The target is a heavy-metal-associated domain-containing protein from a Nitrososphaerales archaeon.

Target sequence: MVDLKEKQRIRVRIVGMDCYSCSLLLDRTLRRVKGIERVRVNYVLDTVFVEFDPSIISENDILQMIKKKTGYDAFINH

Starting nanobody, numbered sequentially along the chain: QVQLQESGGGLVQAGGSLRLSCAASGSISSRYIPGWYRQAPGKEREFVAAILRDGDTDYADSVKGRFTISRDNAKNTVYLQMNSLKPEDTAVYYCAVHDASYGGYIYWGQGTQVTVSS

The two are predicted to dock like this:
């Protein structure tokens, strides 16, 4: 049984995020998603740190939203 | 490659309205994320509004409720309706189109001046 009070953290690899304005758009997009609590984009490393509430949104939902809203392909390095 | 041309800028009194247009040379279908940015003298370029690929709109807090972004796909044109203008809205406004395909690009227009007098 999942503890509904625990936040989870993932590091998402973004394919081809090579412009600073692109990284800011992704940051703004993710910060508006319900269940996402913290976002930090590192455009130099093409990565996004995401802290989220798993009772509201899943890792797969986050990846799907990135693709749907911005068009970036993304994956999680485990 | 997409080329962008803004129009509709000008001088307007505080409380007034302007409508900016951005004509694109190529298709700006649902693949792209069109948006508007602005730059005041001595400041960095800042986000104003965008239409995301799923149709969701995003606005900077400073313009929410006053500005509306829209597009007409048949005309390859993006609009920014600016109402209740304030002197602090004075800036060069840039149309931009973001394309995440194959490594990501953003295409910029040349900019159009908006000046709001008190």
């Amino acid at each position: 049984m999942v503890d509904l009070k625990e936040k989870q953290r993932i590091r998402v690899r973004i394919v081809g995020m090579d412009c600073y304005s692109c990284s800011l758009l992704l940051d703004r997009t993710l910060r508006r998603v319900k269940g996402i609590e913290r976002v930090r984009v590192n455009y130099v490393l093409d990565t996004v740190f995401v802290e989220f509430d798993p009772s509201i949104i899943s890792e797969n939902d986050i990846l799907q939203m990135i693709k749907k809203k911005t068009g970036y392909d993304a994956f999680i390095n485990h | 490659q997409v080329q962008l041309q803004e129009s509709g800028g000008g001088l307007v009194q505080a409380g007034g309205s302007l409508r900016l247009s951005c004509a694109a040379s190529g298709s700006i279908s649902s693949r792209y994320i069109p948006g508007w940015y602005r730059q005041a003298p001595g400041k960095e370029r800042e986000f104003v509004a965008a239409i995301l690929r799923d149709g969701d709109t995003d606005y900077a807090d400073s313009v929410k409720g006053r500005f509306t972004i829209s597009r007409d796909n048949a005309k390859n044109t993006v609009y920014l309706q600016m109402n209740s203008l304030k002197p602090e809205d004075t800036a060069v406004y840039y149309c931009a189109v973001h394309d995440a395909s194959y490594g990501g690009y953003i295409y910029w227009g040349q900019g159009t001046q908006v000046t709001v007098s008190s």

None of these binders has been made or assayed; all structures and effects on binding are computed predictions.

## Trial 1: T57V/Y105K

In the starting nanobody, Thr57 of CDR2 hydrogen-bonds through its backbone to target Arg32, and Tyr105 of CDR3 grazes target Cys22. The pair is predicted to strengthen binding and becomes the baseline. Val57 and Lys105 make the same contacts as their predecessors, while binder Asp54 now packs against target Lys69. So small a change leaves the gain largely unexplained.

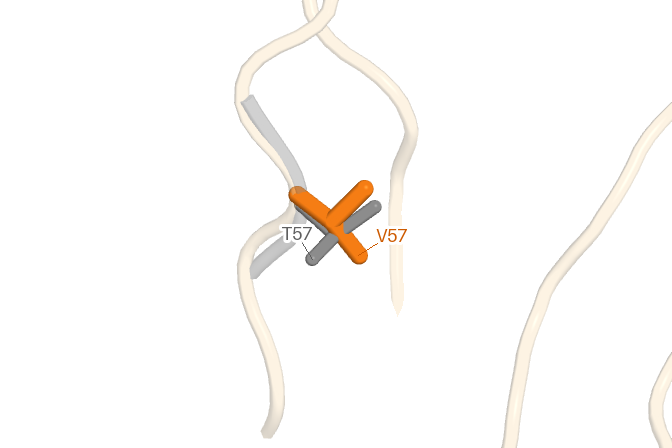
T57V, with no target residue near enough to draw; in close-ups the old side chain is gray, the new one orange and target residues blue. Only one of the repeated predictions is pictured each time, with dashes for its possible hydrogen bonds; the text goes by what most predictions agree on, which may be fewer bonds.

## Trial 2: R53V/A100M

Arg53 in CDR2 shares a backbone hydrogen bond with target Lys69, packs against Lys69, Thr70 and Gly71, and lies near the like-charged Lys67. Ala100 in CDR3 touches target Gly71 and Tyr72.

The variant is predicted to bind more tightly, and both replacements are carried forward. Val53 keeps the backbone bond and the Lys69 and Thr70 packing, without the charge. Met100 reaches target Cys22, Thr70 and Tyr72. Binder Asp54 gains a backbone bond to target Lys68 and His98 a hydrogen bond to Ser21, although Ile33 and Ile106 lose some packing. Methionine's reach plausibly helps, but its effect is not isolated.

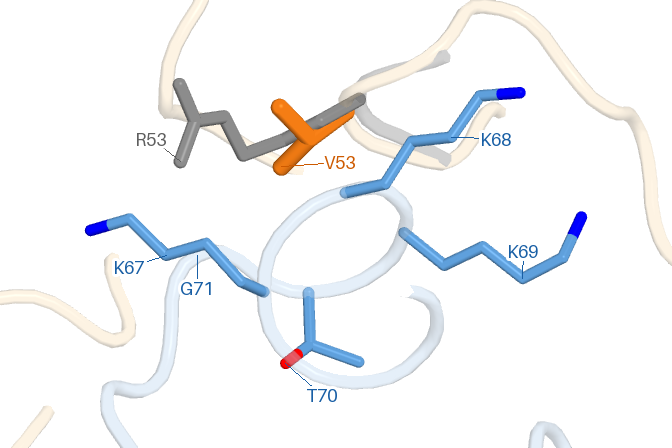
R53V beside target Lys67 through Gly71.

## Trial 3: V57T/M100I

Val57 bonds to target Arg32 through its backbone, and Met100 spans target Cys22, Thr70 and Tyr72. These replacements are predicted to weaken binding greatly. Thr57 retains the bond, but Ile100 packs only against Tyr72. A shorter, branched side chain probably cannot cover the same surface, though the return to threonine may also cost something.

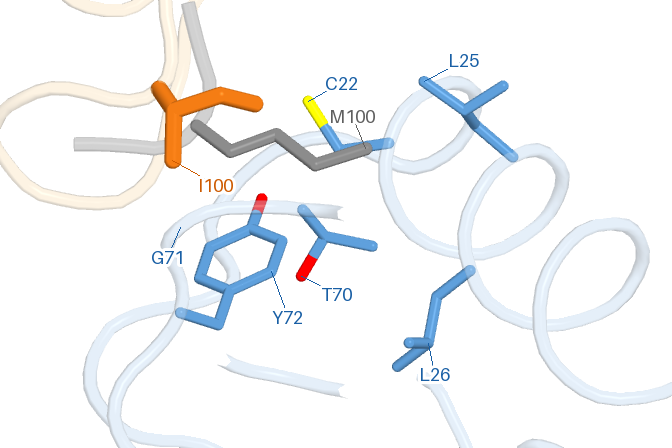
M100I with target Cys22, Leu25, Thr70 and Tyr72.

## Trial 4: V53D/V57H

Both valines make backbone hydrogen bonds, Val53 to target Lys69 and Val57 to Arg32, and Val53 also packs against Lys69 and Thr70. The combination is predicted to be strongly deleterious. No reliable binding geometry emerges, so new contacts cannot be read. Aspartate may be too polar for the packing role at 53, but His57 could equally be responsible.

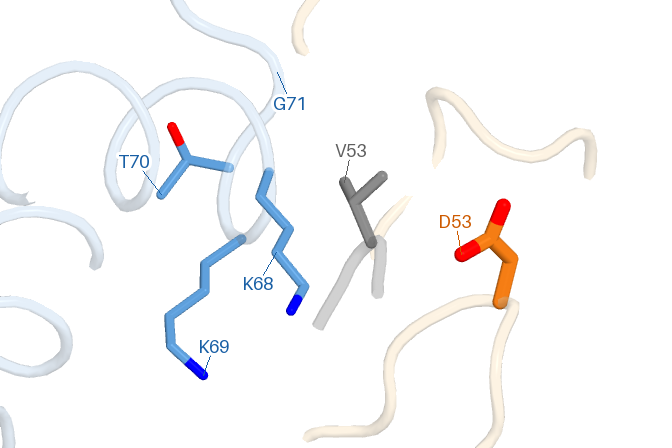
V53D laid onto the baseline pose, near target Lys68 through Gly71.

## Trial 5: V53E/G103H

Val53 rests on target Lys69 and Thr70, while Gly103 in CDR3 forms backbone-to-backbone hydrogen bonds with target Gly16 and Asp18. Binding is predicted to be much weaker. Glu53 preserves valine's contacts but forms no salt bridge with the nearby lysines. His103 bonds to Asp18 and loses Gly16. The loop may need glycine's flexibility here, and the unpaired acid may add a penalty.

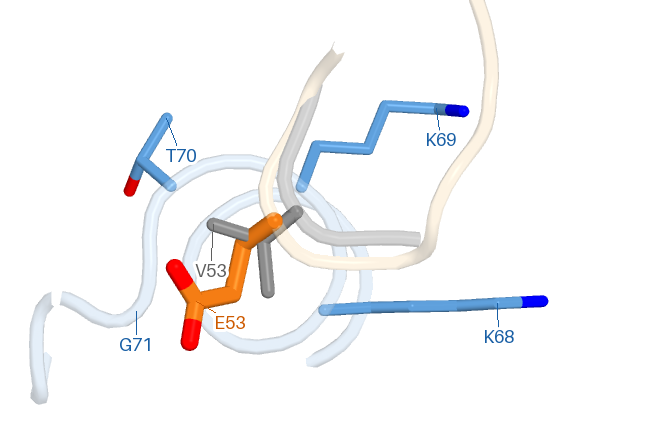
V53E near target Lys68 through Gly71.

## Trial 6: H98F/K105Y

His98 in CDR3 hydrogen-bonds to target Ser21 and packs against Ser21, Cys22 and Leu25. Lys105 only brushes target Cys19 and Cys22. This variant is predicted to bind more weakly. Phe98 keeps the packing but cannot make the hydrogen bond, Tyr105 stays peripheral, and binder Ile106 gains contact with Ser21. The lost bond may matter, as may the reversal of the earlier replacement at 105.

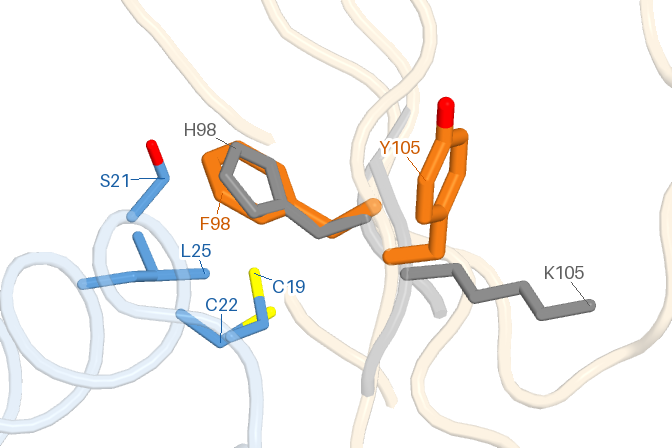
H98F/K105Y with target Cys19, Ser21, Cys22 and Leu25.

## Trial 7: M100G/I106K

Met100 lies against target Cys22, Thr70 and Tyr72, whereas Ile106 in CDR3 scarcely meets target Cys19 and Ser21. The pair is predicted to weaken binding sharply. Gly100 leaves only glancing contacts, and binder Asp58 loses its salt bridge to target Arg32. Lys106 bonds to and packs against Ser21, and binder Ile33 regains Thr70, but these gains apparently cannot compensate. As with isoleucine at 100, lost methionine packing is a likely cause.

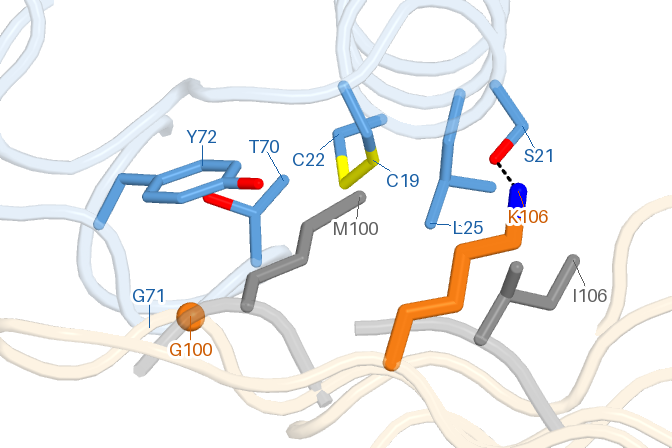
M100G/I106K with target Cys19, Ser21, Cys22, Thr70 and Tyr72.

## Trial 8: D54R/D99N

Asp54 in CDR2 forms a salt bridge with target Lys69 and a backbone bond with Lys68, packing against both. Asp99 in CDR3 just grazes target Cys22. A large loss of binding is predicted, and the model cannot place the nanobody with confidence. Arginine would bring positive charge beside the lysines, making it the likelier culprit, though Asn99 is not tested alone.

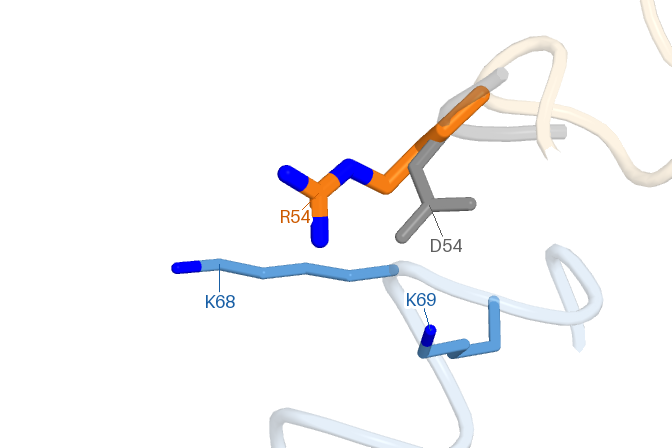
D54R beside target Lys68 and Lys69.

## Trial 9: V53R/H98Y

Val53 contacts target Lys69 and Thr70, and His98 sits against Ser21, Cys22 and Leu25, hydrogen-bonding to the serine. The replacements are predicted to be roughly neutral, so the baseline stays. Arg53 keeps the backbone bond and adds target Gly71. Tyr98 retains the packing without the hydrogen bond, and binder Ile106 gains Ser21. Unless opposing effects cancel, arginine is tolerable at 53 and the bond from 98 is dispensable.

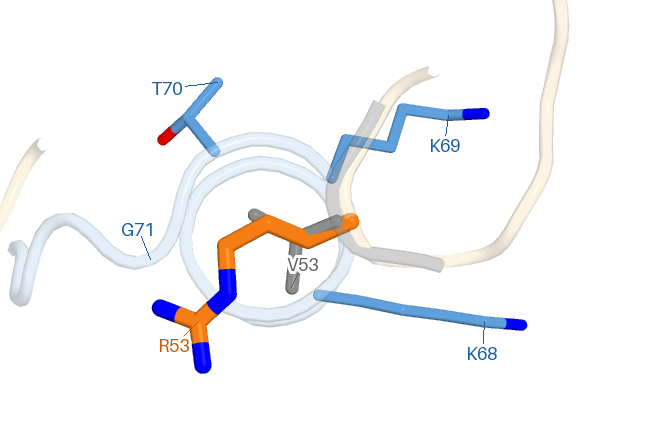
V53R near target Lys68 through Gly71.

## Trial 10: L52V/G103N

Leu52 in CDR2 packs against target Lys69, and the Gly103 backbone pairs with target Gly16 and Asp18. The variant is predicted to bind far more weakly, with no dependable pose. Valine may fall short of Lys69, or asparagine may disturb a loop shape suited to glycine, which would also fit the result with His103.

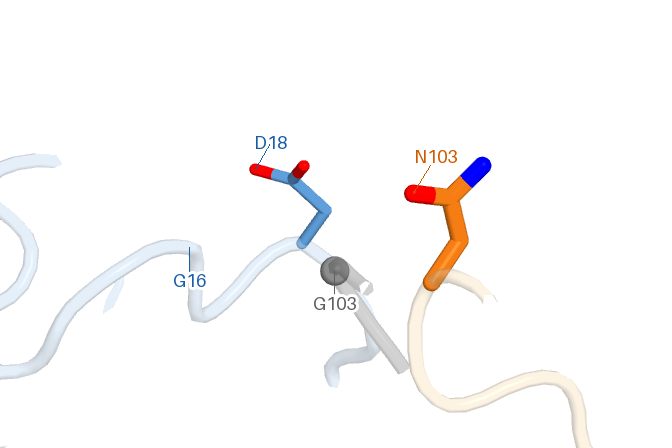
G103N laid onto the baseline pose, near target Gly16 and Asp18.

## Trial 11: V53W/D54E

These neighbors grip the target from Lys68 to Thr70, with backbone bonds from both and a salt bridge from Asp54 to Lys69. Replacing them is predicted to be highly deleterious, and the complex becomes uncertain. Glutamate keeps the charge but lengthens its reach, while tryptophan adds rigid bulk. Either could upset the close backbone pairing.

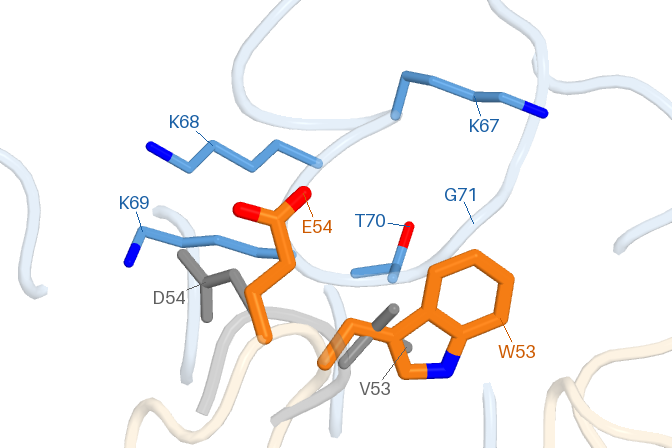
V53W/D54E beside target Lys67 through Gly71.

## Trial 12: D58Y/G104L

Asp58 in CDR2 forms salt bridges with target Arg28 and Arg32. Gly104 in CDR3 lightly touches target Gly16, Cys19 and Cys22. Predicted binding drops steeply, and no convincing pose remains. Tyrosine removes the charge that pairs with the arginines, and leucine may be too large for the space near the cysteines.

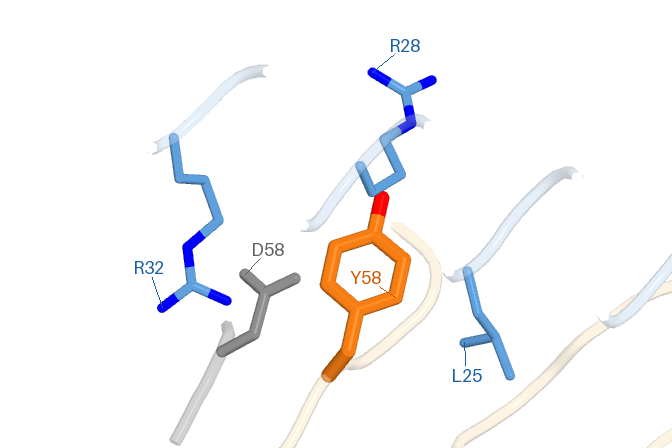
D58Y with target Leu25, Arg28 and Arg32.

## Trial 13: L52V/D58N

Leu52 leans on target Lys69, and Asp58 bridges target Arg28 and Arg32. Together the replacements are predicted to weaken binding severely, leaving the docking unresolved. Asparagine has nearly aspartate's shape without its charge, suggesting that the charge matters. However, Val52 also appears in trial 10 and could itself explain the loss.

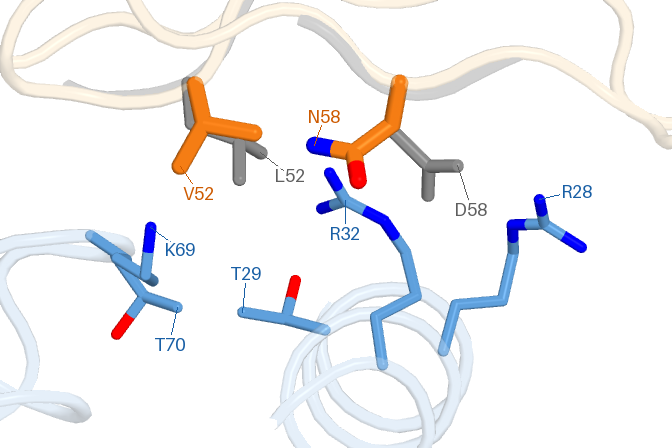
L52V/D58N laid onto the baseline pose, with target Arg28, Thr29, Arg32, Lys69 and Thr70.

## Trial 14: V53P/G104S

Val53 makes its backbone bond to target Lys69, and Gly104 skims target Gly16, Cys19 and Cys22. This design is predicted to bind much more weakly and has no trustworthy pose. Proline lacks an amide hydrogen and restricts the backbone, so it could disrupt the pairing with Lys69. This trial alone cannot reveal serine's effect.

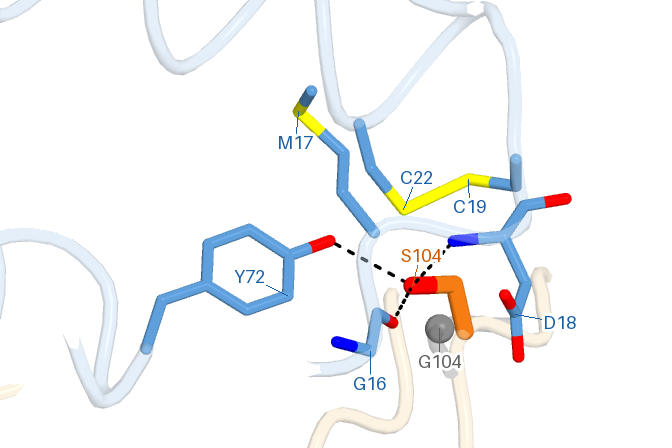
G104S near target Gly16 through Cys19, Cys22 and Tyr72.

## Trial 15: D56E/Y59T

In CDR2, Asp56 forms salt bridges with target Arg32 and Lys69, and Tyr59 makes a backbone hydrogen bond to target Arg28. Binding is predicted to be essentially unchanged, and the baseline is kept. Glu56 maintains the salt bridges, Thr59 only brushes Arg28, and binder Ile106 picks up target Cys19. Charge seems to count more than exact length at 56.

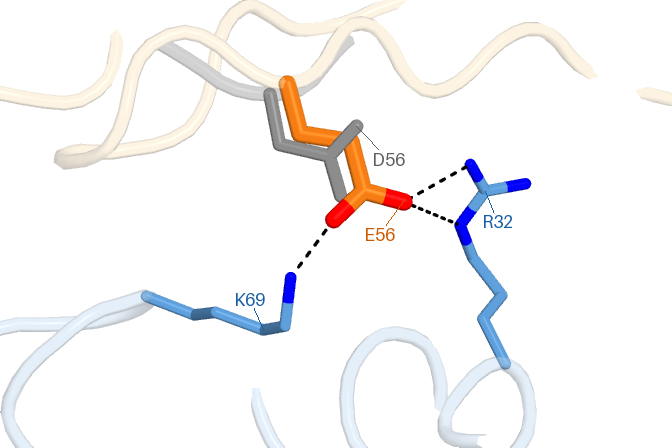
D56E with target Arg32 and Lys69.

## Trial 16: V53L/G104S

Val53 packs against target Lys69 and Thr70, while Gly104 has only faint contact with target Gly16, Cys19 and Cys22. The pair is predicted to be beneficial and becomes the new baseline.

Leu53 keeps valine's contacts. Ser104 hydrogen-bonds to target Tyr72 and the backbones of Gly16 and Asp18, and packs against Asp18, Cys19 and Cys22. Binder Ile33, Leu52 and Ile106 gain target Thr70, Thr29 and Cys19 respectively, while Asp54 loses its backbone bond to Lys68. A small hydroxyl group seems well matched to the target's loop, though leucine may contribute too. Trial 14 differs only at position 53, which points to proline as the problem there.

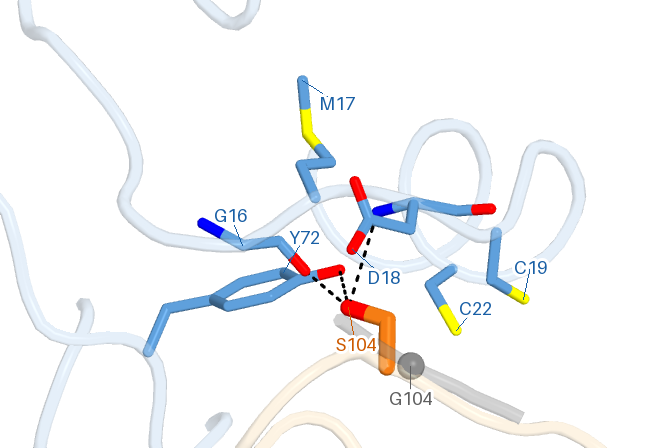
G104S among target Gly16 through Cys19, Cys22 and Tyr72.

## Trial 17: I33L/A50G

Ile33 in CDR1 packs against target Leu25 and Thr70, and Ala50 in CDR2 grazes Leu25. The replacements are predicted to weaken binding and are not kept. Leu33 holds only Leu25, Gly50 makes no lasting contact, and binder Leu52 loses target Thr29. Binder Arg31 bonds to the backbone of target Gly71 but approaches the like-charged Lys67, and His98 gains a bond to the Ser21 backbone. Looser packing around the target's helices probably outweighs these new bonds.

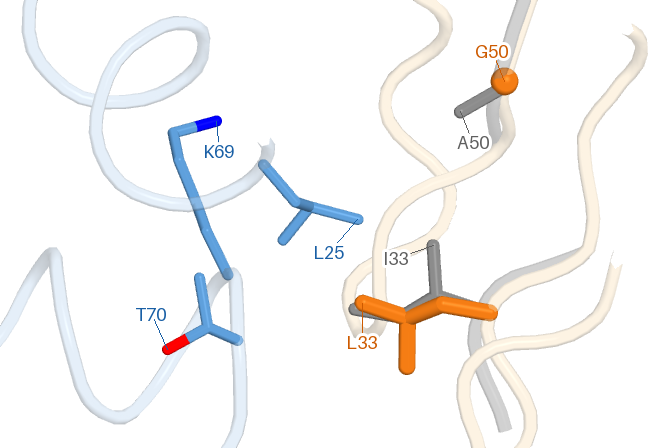
I33L/A50G with target Leu25, Lys69 and Thr70.

## What the predictions favor

The best design comes from trial 16 and carries R53L/T57V/A100M/G104S/Y105K. It is predicted to bind far more tightly than the starting nanobody, with a confidently modelled interface.

Final sequence: QVQLQESGGGLVQAGGSLRLSCAASGSISSRYIPGWYRQAPGKEREFVAAILLDGDVDYADSVKGRFTISRDNAKNTVYLQMNSLKPEDTAVYYCAVHDMSYGSKIYWGQGTQVTVSS

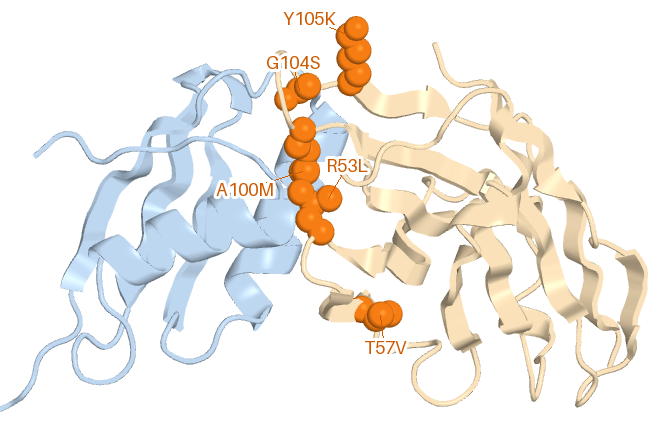
The final complex, with the target pale blue, the binder pale orange and side chains that differ from the start as orange spheres.

Because replacements come in pairs, individual preferences remain inferences. Facing target Arg28, Arg32 and Lys69, the predictions favor acids in CDR2: aspartate at 54 and 58, and aspartate or glutamate at 56. Binder position 53 needs a backbone able to pair with Lys69. Leucine or valine suits it, and arginine appears tolerated.

Around target Cys22, Leu25, Thr70 and Tyr72, the models favor nonpolar packing from binder Ile33 and the long, flexible Met100, with histidine or possibly tyrosine at 98. Binder Leu52 covers target Thr29 and Lys69, and framework Phe47 rests on Arg28. Beside the target's Gly16 to Cys19 loop, glycine is favored at 103 and a small hydrogen-bonding serine at 104. Val57 and Lys105 accompany a predicted gain that their contacts do not explain.

The predictions argue against removing the CDR2 acids, shortening Leu52 or Met100, placing proline, tryptophan or an acid at 53, and adding bulk at 103 or a large nonpolar side chain at 104.